# Mutations in a minibinder against a Bacillota universal stress protein

The target is a universal stress protein from Bacillota, possibly a single domain of it.

Target sequence: MKKVLLPIDGTRRSLQTVDWLKDNYKPDEVEITMFMVTDSVGEMELKAKYTSAQEYMMSVMKHSSDDELVDLGYKVDYETAYGNPGEEIVKYAKKEKFDAIIMTKSTKDGWFSTIGSVTTYCVKYADTVVMIIPEKHS

Starting binder sequence: MKKYKVPGLPVTFKYDPDNEDYPGKVIIHFEDDITEEQQKRGVELAKLLYNGDFEEVEKRFLKK

Co-folded model of the target and the binder:
């Protein structure tokens, strides 16, 4: 049983990690934590039209795949943080002793060939396995 | 860290062979043009890397 951290930023691109994990790991092989970070509490609240950034982030993660993952038998946890996304992801993974961080090359929607800044930070500073999964573009 | 290109798979990985905290830091990159069958094989590799089974990785994935 491996503890895996899935950084989520609300984009469809970042949610590919959920689909990839379902296709490649059985429910008894992994414990999943979806983790969303924002560095802009006020801006997030305005965009989300919710009472708090945490409420918005929890809603995004739960609407993305919660029922499907749970119905398939996965153990899924949800966590949020405020701060720099890369720093918070690396810090949380170390604190909670995750075995792996599973990411896309970038969290921005659309096609591009370069690795995003959050993924670059995790590759450079994480002390865990970091997996960069294949992405589908359209 | 040392970079390994896996023969026959669109997968690369990096790790430090002198790192005593194995499987501490490992980077695994799946290229976008990977087929479903290749992906299953790359996941086997990833599971070995998670467990620090590098001798088995060399034998099954890097041998030439």
């Amino acid at each position: 049983m491996k503890k895996v951290l899935l950084p989520i930023d609300g984009t469809r691109r970042s949610l590919q990690t959920v689909d990839w994990l379902k296709d490649n790991y059985k429910p008894d092989e992994v414990e999943i934590t979806m983790f969303m970070v924002t560095d802009s509490v006020g801006e997030m609240e305005l965009k989300a039209k919710y009472t708090s950034a945490q409420e918005y982030m929890m809603s995004v993660m739960k609407h993305s795949s919660d029922d499907e993952l749970v119905d398939l038998g996965y153990k899924v946890d949800y966590e949020t943080a405020y701060g720099n996304p890369g720093e918070e992801i690396v810090k949380y993974a170390k604190k909670e002793k995750f075995d792996a961080i599973i990411m896309t090359k970038s969290t921005k929607d659309g096609w591009f060939s370069t690795i995003g800044s959050v993924t670059t930070y995790c590759v450079k500073y994480a002390d865990t396995v970091v997996m960069i999964i294949p992405e589908k573009h359209s | 860290m040392k970079k390994y290109k896996v023969p026959g798979l669109p997968v690369t990985f990096k790790y430090d062979p002198d790192n005593e905290d194995y499987p501490g830091k490992v980077i695994i990159h799946f290229e976008d043009d990977i087929t479903e069958e290749q992906q299953k094989r790359g996941v086997e590799l990833a599971k070995l890397l998670y467990n620090g089974d590098f001798e088995e990785v060399e034998k099954r994935f890097l041998k030439k």

All structures and effects described here are model predictions, and none has been checked by experiment.

## Binder strand 3 and the preceding loop

The first variant changes F to K at position 30 of the starting binder, which serves as the template, and is a far poorer predicted binder. In the template, F30 lies in strand 3, where its ring rests against target W20, M131, I133 and P134 and its backbone hydrogen-bonds to I132. The variant yields no reliable model of the complex, probably because a charged amine is ill suited to this nonpolar patch.

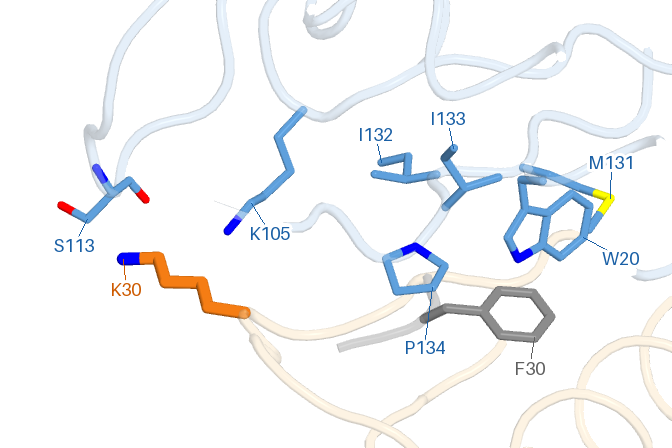
F to K at position 30, overlaid on the template's pose near target W20, M131, I133 and P134, with the old side chain gray, the new one orange and target residues blue. These views use one predicted model apiece and draw its polar contacts as dashes; the text counts only contacts that most of the models share.

Mutating I to E at position 28 is predicted to be severely damaging. I28 sits against target V129 and M131, while its backbone pairs with V130 and I132 to join the two proteins strand to strand. With glutamate, the binder cannot be placed with confidence. Burying a carboxylate here would be costly, and glutamate also favors a strand less than isoleucine does.

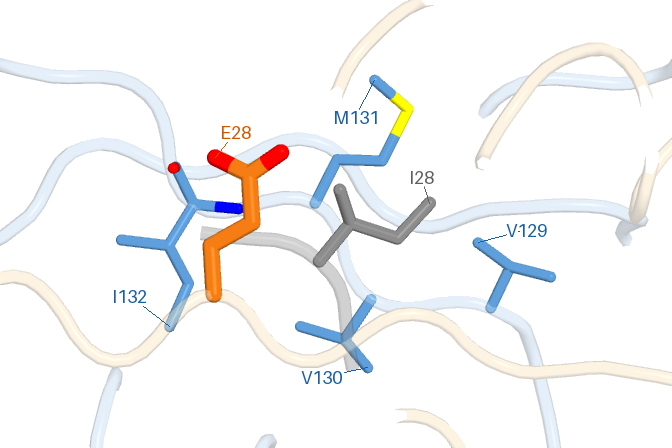
I to E at position 28, with target V129, V130, M131 and I132.

A variant with K to M at position 25 comes out far behind in the prediction. From the loop before strand 3, K25 hydrogen-bonds to the backbone of target V123 and K124, near the end of a helix. Methionine has a similar reach but no amine to donate to backbone carbonyls, which may be why no dependable binding mode emerges.

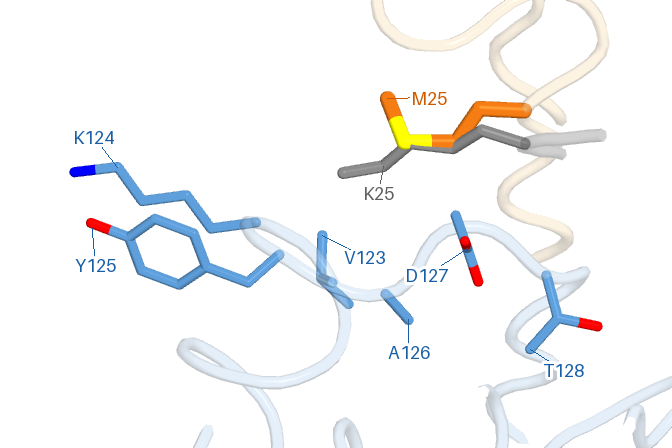
K to M at position 25, beside target V123, K124 and A126.

## Binder helix 1 and the loop leading into it

Replacing A with I at position 46 is predicted to be strongly deleterious. Both side chains reach target M131 from binder helix 1, but in the variant binder I28 loses its contact with V129 and binder F30 loses its contact with M131. The larger, branched side chain appears to crowd the space between helix and strand, disturbing its neighbors without finding a new partner.

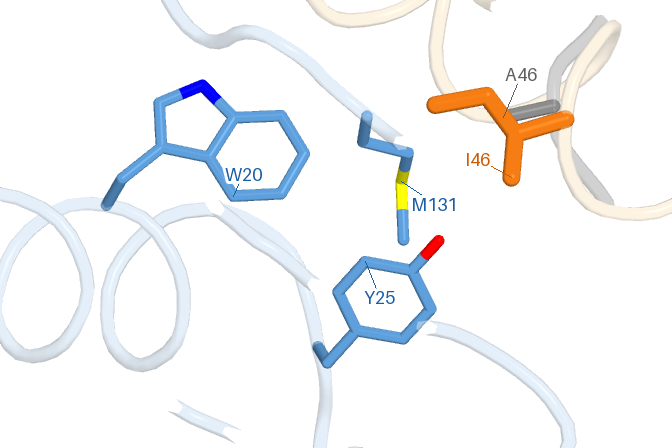
A to I at position 46, facing target W20, Y25 and M131.

The mutation of D to I at position 32 scores far below the template. D32, in the loop after strand 3, forms a salt bridge with target K105, lies against E135, and hydrogen-bonds to H137 and the E135 backbone. Isoleucine can supply neither the charge nor the side-chain hydrogen bonds, a plausible reason why the modelled complex becomes uncertain.

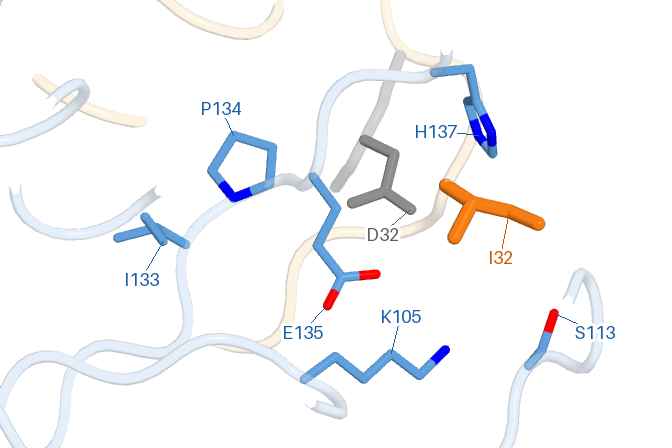
D to I at position 32, near target K105, E135 and H137.

Changing K to V at position 47 also gives a much poorer predicted binder, with no trustworthy placement on the target. K47 extends from helix 1 to lie against target Y25 and form a salt bridge with E29. Valine is short, uncharged and less at home in a helix, and any of these differences could contribute.

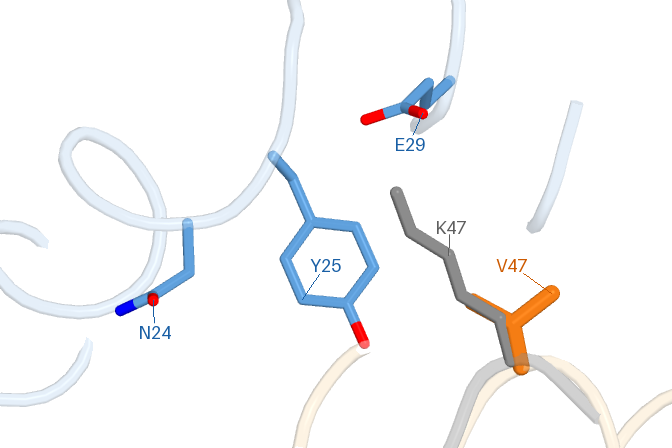
K to V at position 47, overlaid on the template's pose beside target N24, Y25 and E29.

With Q to L at position 39, the prediction falls far behind the template. Q39, in helix 1, hydrogen-bonds to target W20 and touches both W20 and N24. The leucine variant has no well-defined bound structure. A nonpolar side chain may be a poor match for the indole NH and asparagine amide in this part of the target.

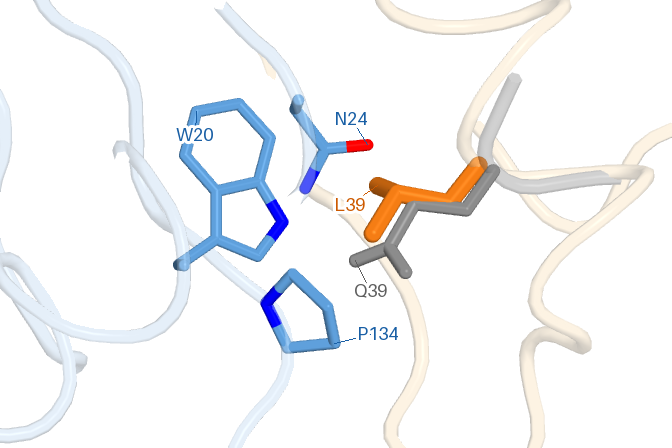
Q to L at position 39, overlaid on the template's pose near target W20, N24 and P134.

## Side chains on and around the strand pairing

Substituting K with E at position 25 is predicted to be highly damaging, and the binder again lacks a credible position on the target. Glutamate cannot donate the hydrogen bonds that K25 makes to the backbone of target V123 and K124, and its charge is unfavorable at the carbonyl end of a helix. Together with the methionine result, this suggests that the site needs a positively charged donor.

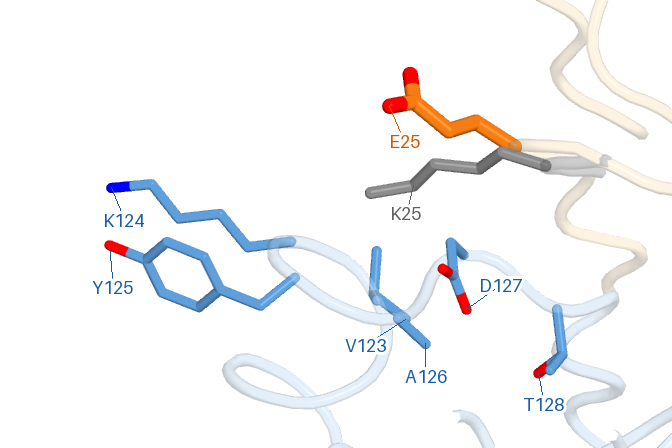
K to E at position 25, beside target V123, K124 and D127.

The variant with F to L at position 30 scores well below the template, by a large margin. Leucine preserves the hydrophobic character of the position, yet the complex cannot be modelled reliably. The surface formed by target W20, M131, I133 and P134 seems to call for the breadth of an aromatic ring as well.

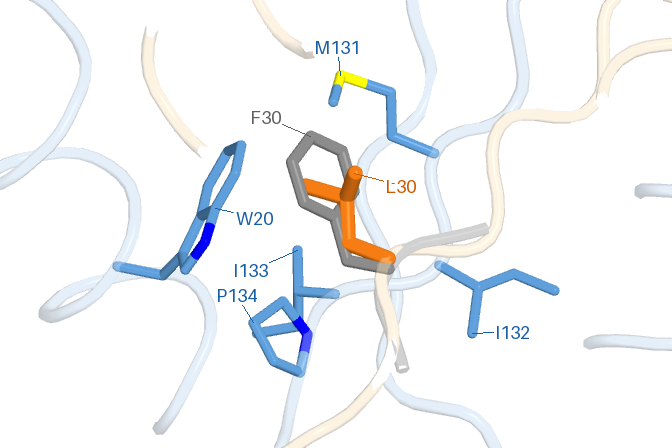
F to L at position 30, with target W20, M131, I133 and P134.

Mutating I to Y at position 28 is predicted to be very deleterious and leaves the binding mode unresolved. Tyrosine is much bulkier than the isoleucine that fits against target V129 and M131, and it carries a polar hydroxyl. Since glutamate also fares badly, the position probably needs a compact, wholly nonpolar side chain that lets the backbones pair closely.

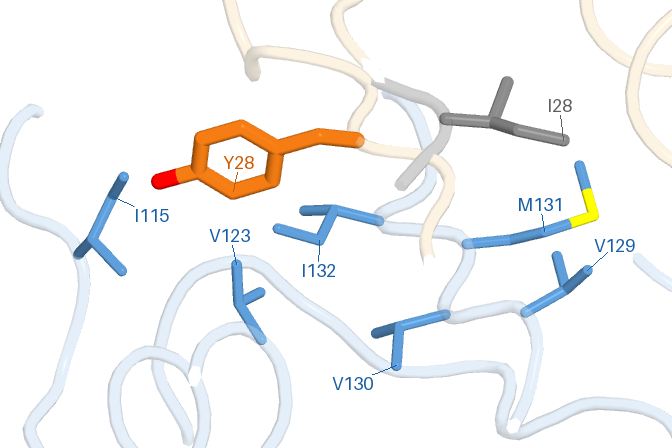
I to Y at position 28, near target V129, V130, M131 and I132.

A much poorer predicted binder results from Q to H at position 39. Histidine can form hydrogen bonds, but no convincing complex is obtained, so polarity alone does not replace Q39 beside target W20 and N24. The reach and flexibility of glutamine may be what both histidine and leucine lack.

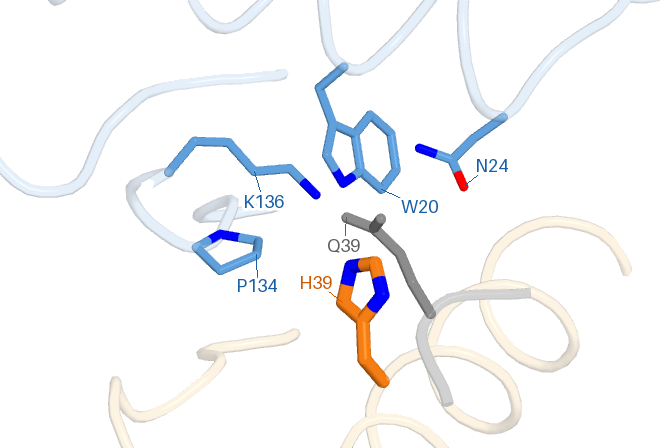
Q to H at position 39, near target W20, N24 and P134.

## The loop at position 24 and binder strand 3

Changing G to K at position 24 is predicted to be advantageous. G24 only grazes target D127, T128 and V129, whereas K24 forms a backbone-to-backbone hydrogen bond with V129. Binder K25 also gains a hydrogen bond to the backbone of target A126, although Q39 gives up its hydrogen bond to W20 and its contact with N24. The loop appears to settle into a shape that extends the strand pairing. This variant becomes the template.

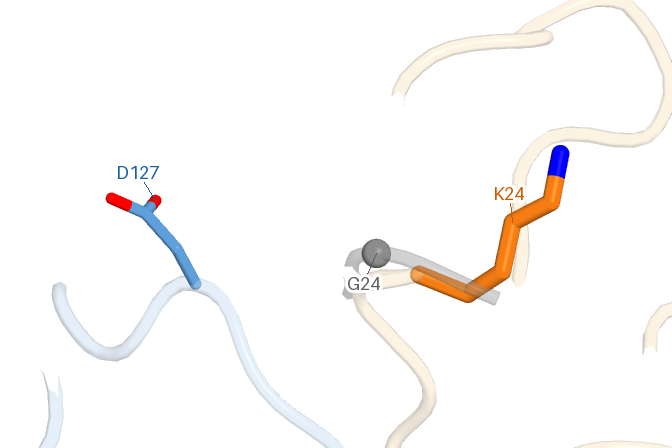
G to K at position 24, near target D127.

On this template, I to L at position 27 comes out behind in the prediction. I27 rests on target V123 and V130. Leucine keeps these contacts and adds I132, and binder Q39 recovers its hydrogen bond to W20, so the contacts do not account for the decline. One possibility is that the beta-branched isoleucine supports the strand better.

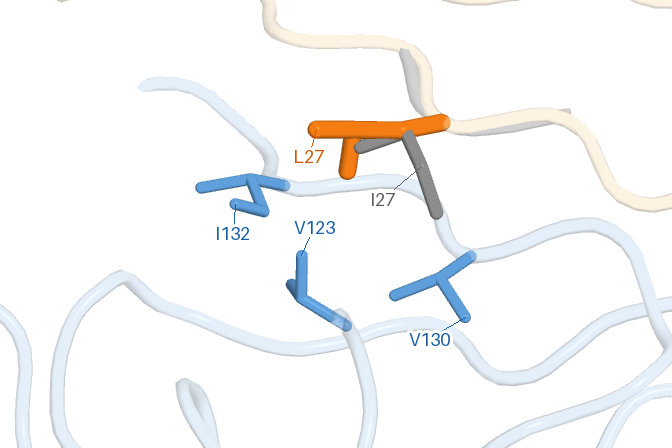
I to L at position 27, with target V123, V130 and I132.

Replacing K with L at position 24 scores far below the template. The backbone hydrogen bond to target V129 disappears, and L24, like the original glycine, merely brushes D127, T128 and V129. Binder Q39 regains its contacts with W20 and N24 and D32 comes to rest on H137, but these evidently do not compensate. Simply having a side chain at position 24 is therefore not enough. Lysine's charge may help hold the loop near target D127, though no salt bridge is seen.

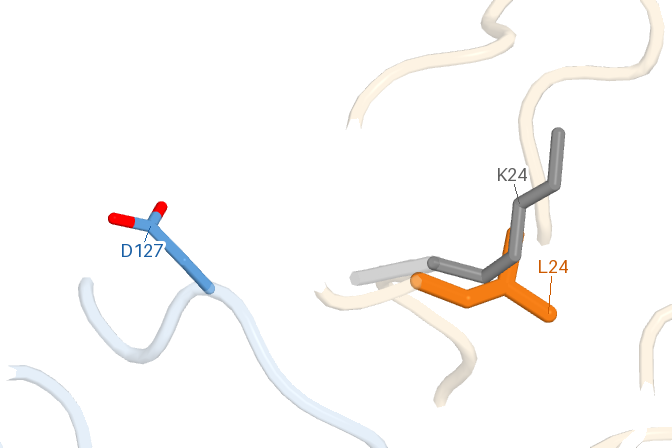
K to L at position 24, near target D127.

The mutation of H to Y at position 29 is predicted to be about neutral. H29 touches target I132, and tyrosine reaches K105 and I115 as well. Elsewhere in the binder, K25 lies against target A126, the F30 backbone hydrogen-bonds to K105, and D32 packs against that same lysine. The site accommodates a larger ring, but the extra contacts bring no clear benefit, and the template keeps H29.

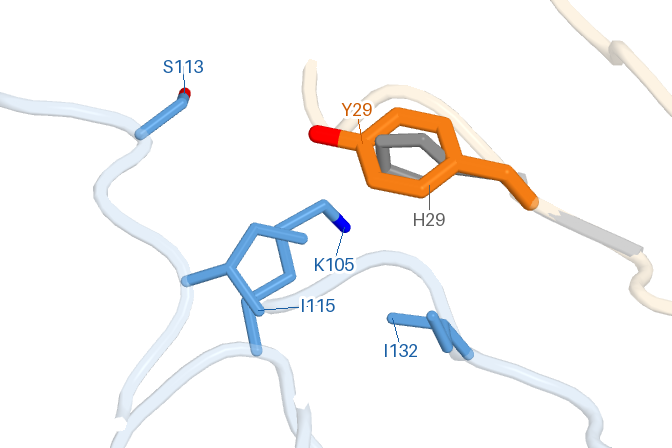
H to Y at position 29, with target K105, I115 and I132.

Introduced now alongside K24, F to L at position 30 gives a poorer predicted binder than the template. This time a complex can be modelled: L30 retains target W20, M131 and P134 and the backbone bond to I132, but loses I133. Binder Q39 gains a hydrogen bond to W20, and A46 gains contact with M131. Leucine seems to cover the patch incompletely, and the milder penalty may reflect firmer anchoring by the K24 loop.

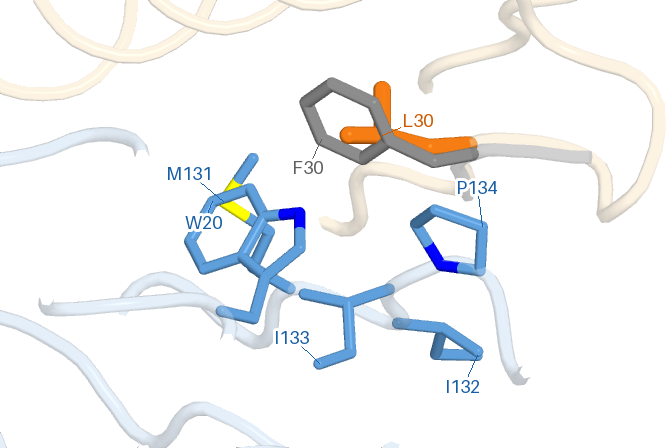
F to L at position 30 in the K24 template, with target W20, M131, I133 and P134.

A variant with I to T at position 27 scores below the template. Threonine still touches target V123 but no longer reaches V130. Binder D32 moves close to the like-charged E135 and rests on H137, while Q39 regains its hydrogen bond to W20. Threonine keeps the beta branch but is smaller and polar. Taken with the leucine result, this suggests that both the shape and the nonpolar bulk of isoleucine matter.

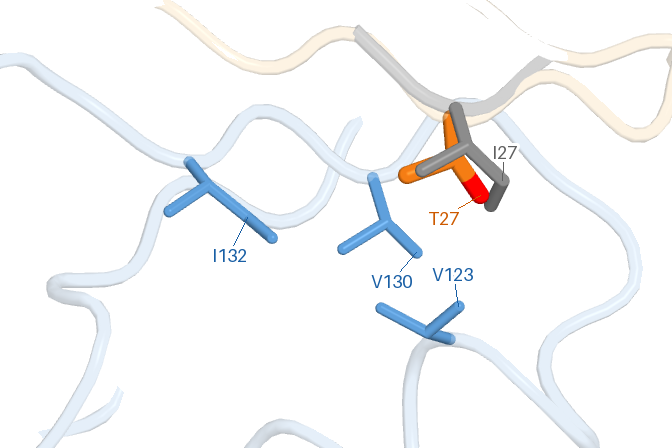
I to T at position 27, with target V123, V130 and I132.

## The hydrophobic faces of binder helix 1 and strand 3

Mutating Y to M at position 50 is predicted to be beneficial. In the K24 template, Y50 has shifted from its starting contacts with target K2 and Y25 to hydrogen-bond with D99, and it lies against D99 and V129. Methionine gives up D99 and packs against K2, A100 and V129. Binder A46 returns to target M131, and Q39 again hydrogen-bonds to W20. A slimmer, flexible side chain may fit this largely nonpolar recess better and let helix 1 sit more snugly. The mutation joins K24 in the template.

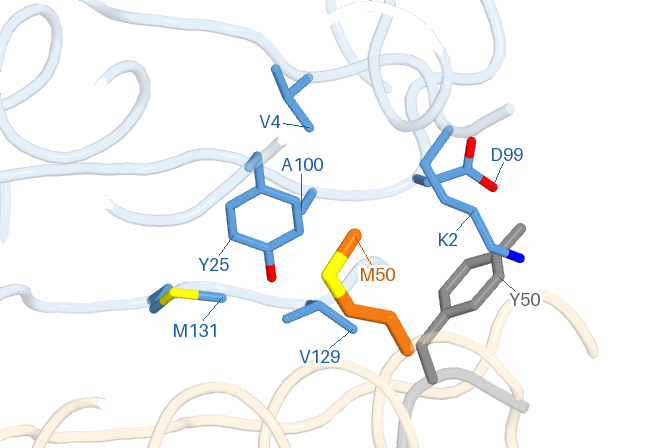
Y to M at position 50, near target K2, D99, A100 and V129.

Changing F to R at position 30 is predicted to be severely deleterious, and the binder can no longer be positioned with any certainty. Arginine is large and has a planar tip, but like lysine it brings a charge to the nonpolar surface of target W20, M131, I133 and P134. That is the likely cause, and F30 stays.

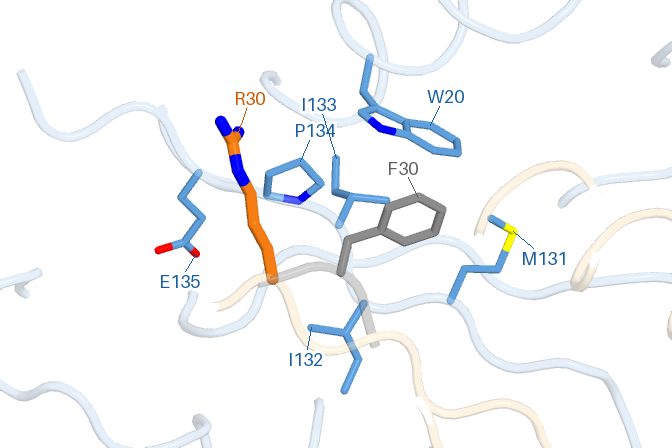
F to R at position 30, with target W20, M131, I133 and P134.

## The complete interface

The best design carries G to K at position 24 and Y to M at position 50. It is a far better predicted binder than the starting design, and its interface is modelled with confidence.

Final binder sequence: MKKYKVPGLPVTFKYDPDNEDYPKKVIIHFEDDITEEQQKRGVELAKLLMNGDFEEVEKRFLKK

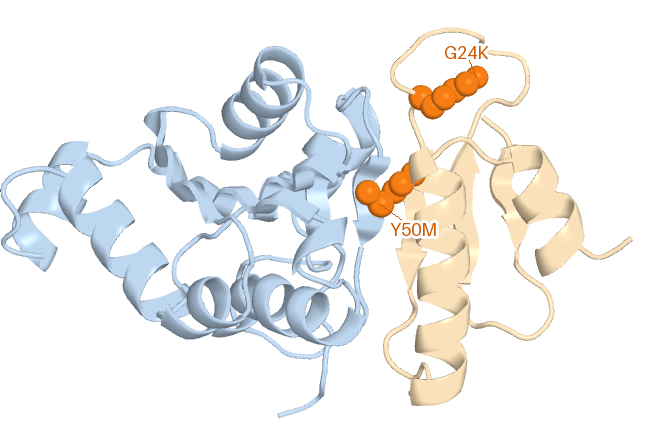
The final complex, with the target pale blue, the binder pale orange and the side chains that differ from the start shown as orange spheres.

The predictions favor a binder strand that pairs with the target backbone at V130 and I132, as binder V26, I28 and F30 do. Along it, they prefer isoleucine at positions 27 and 28 and phenylalanine at position 30 to cover target W20, M131, I133 and P134. Position 29 accepts either histidine or tyrosine. At one end of the strand, lysine is favored at position 24 and at position 25, where it bonds to the backbone of target V123, K124 and A126. At the other end, aspartate at position 32 pairs with target K105.

On helix 1, the predictions favor glutamine at position 39 beside target W20, a small residue at position 46 against M131, and lysine at position 47 to reach Y25 and E29. At position 50 they prefer methionine to tyrosine against target A100 and V129. They argue against charges at positions 28 and 30, added bulk at 28 and 46, and nonpolar replacements at 24, 25, 32, 39 and 47. Even conservative exchanges to leucine at positions 27 and 30 are disfavored, so the fit of a side chain appears to matter as much as its chemical class.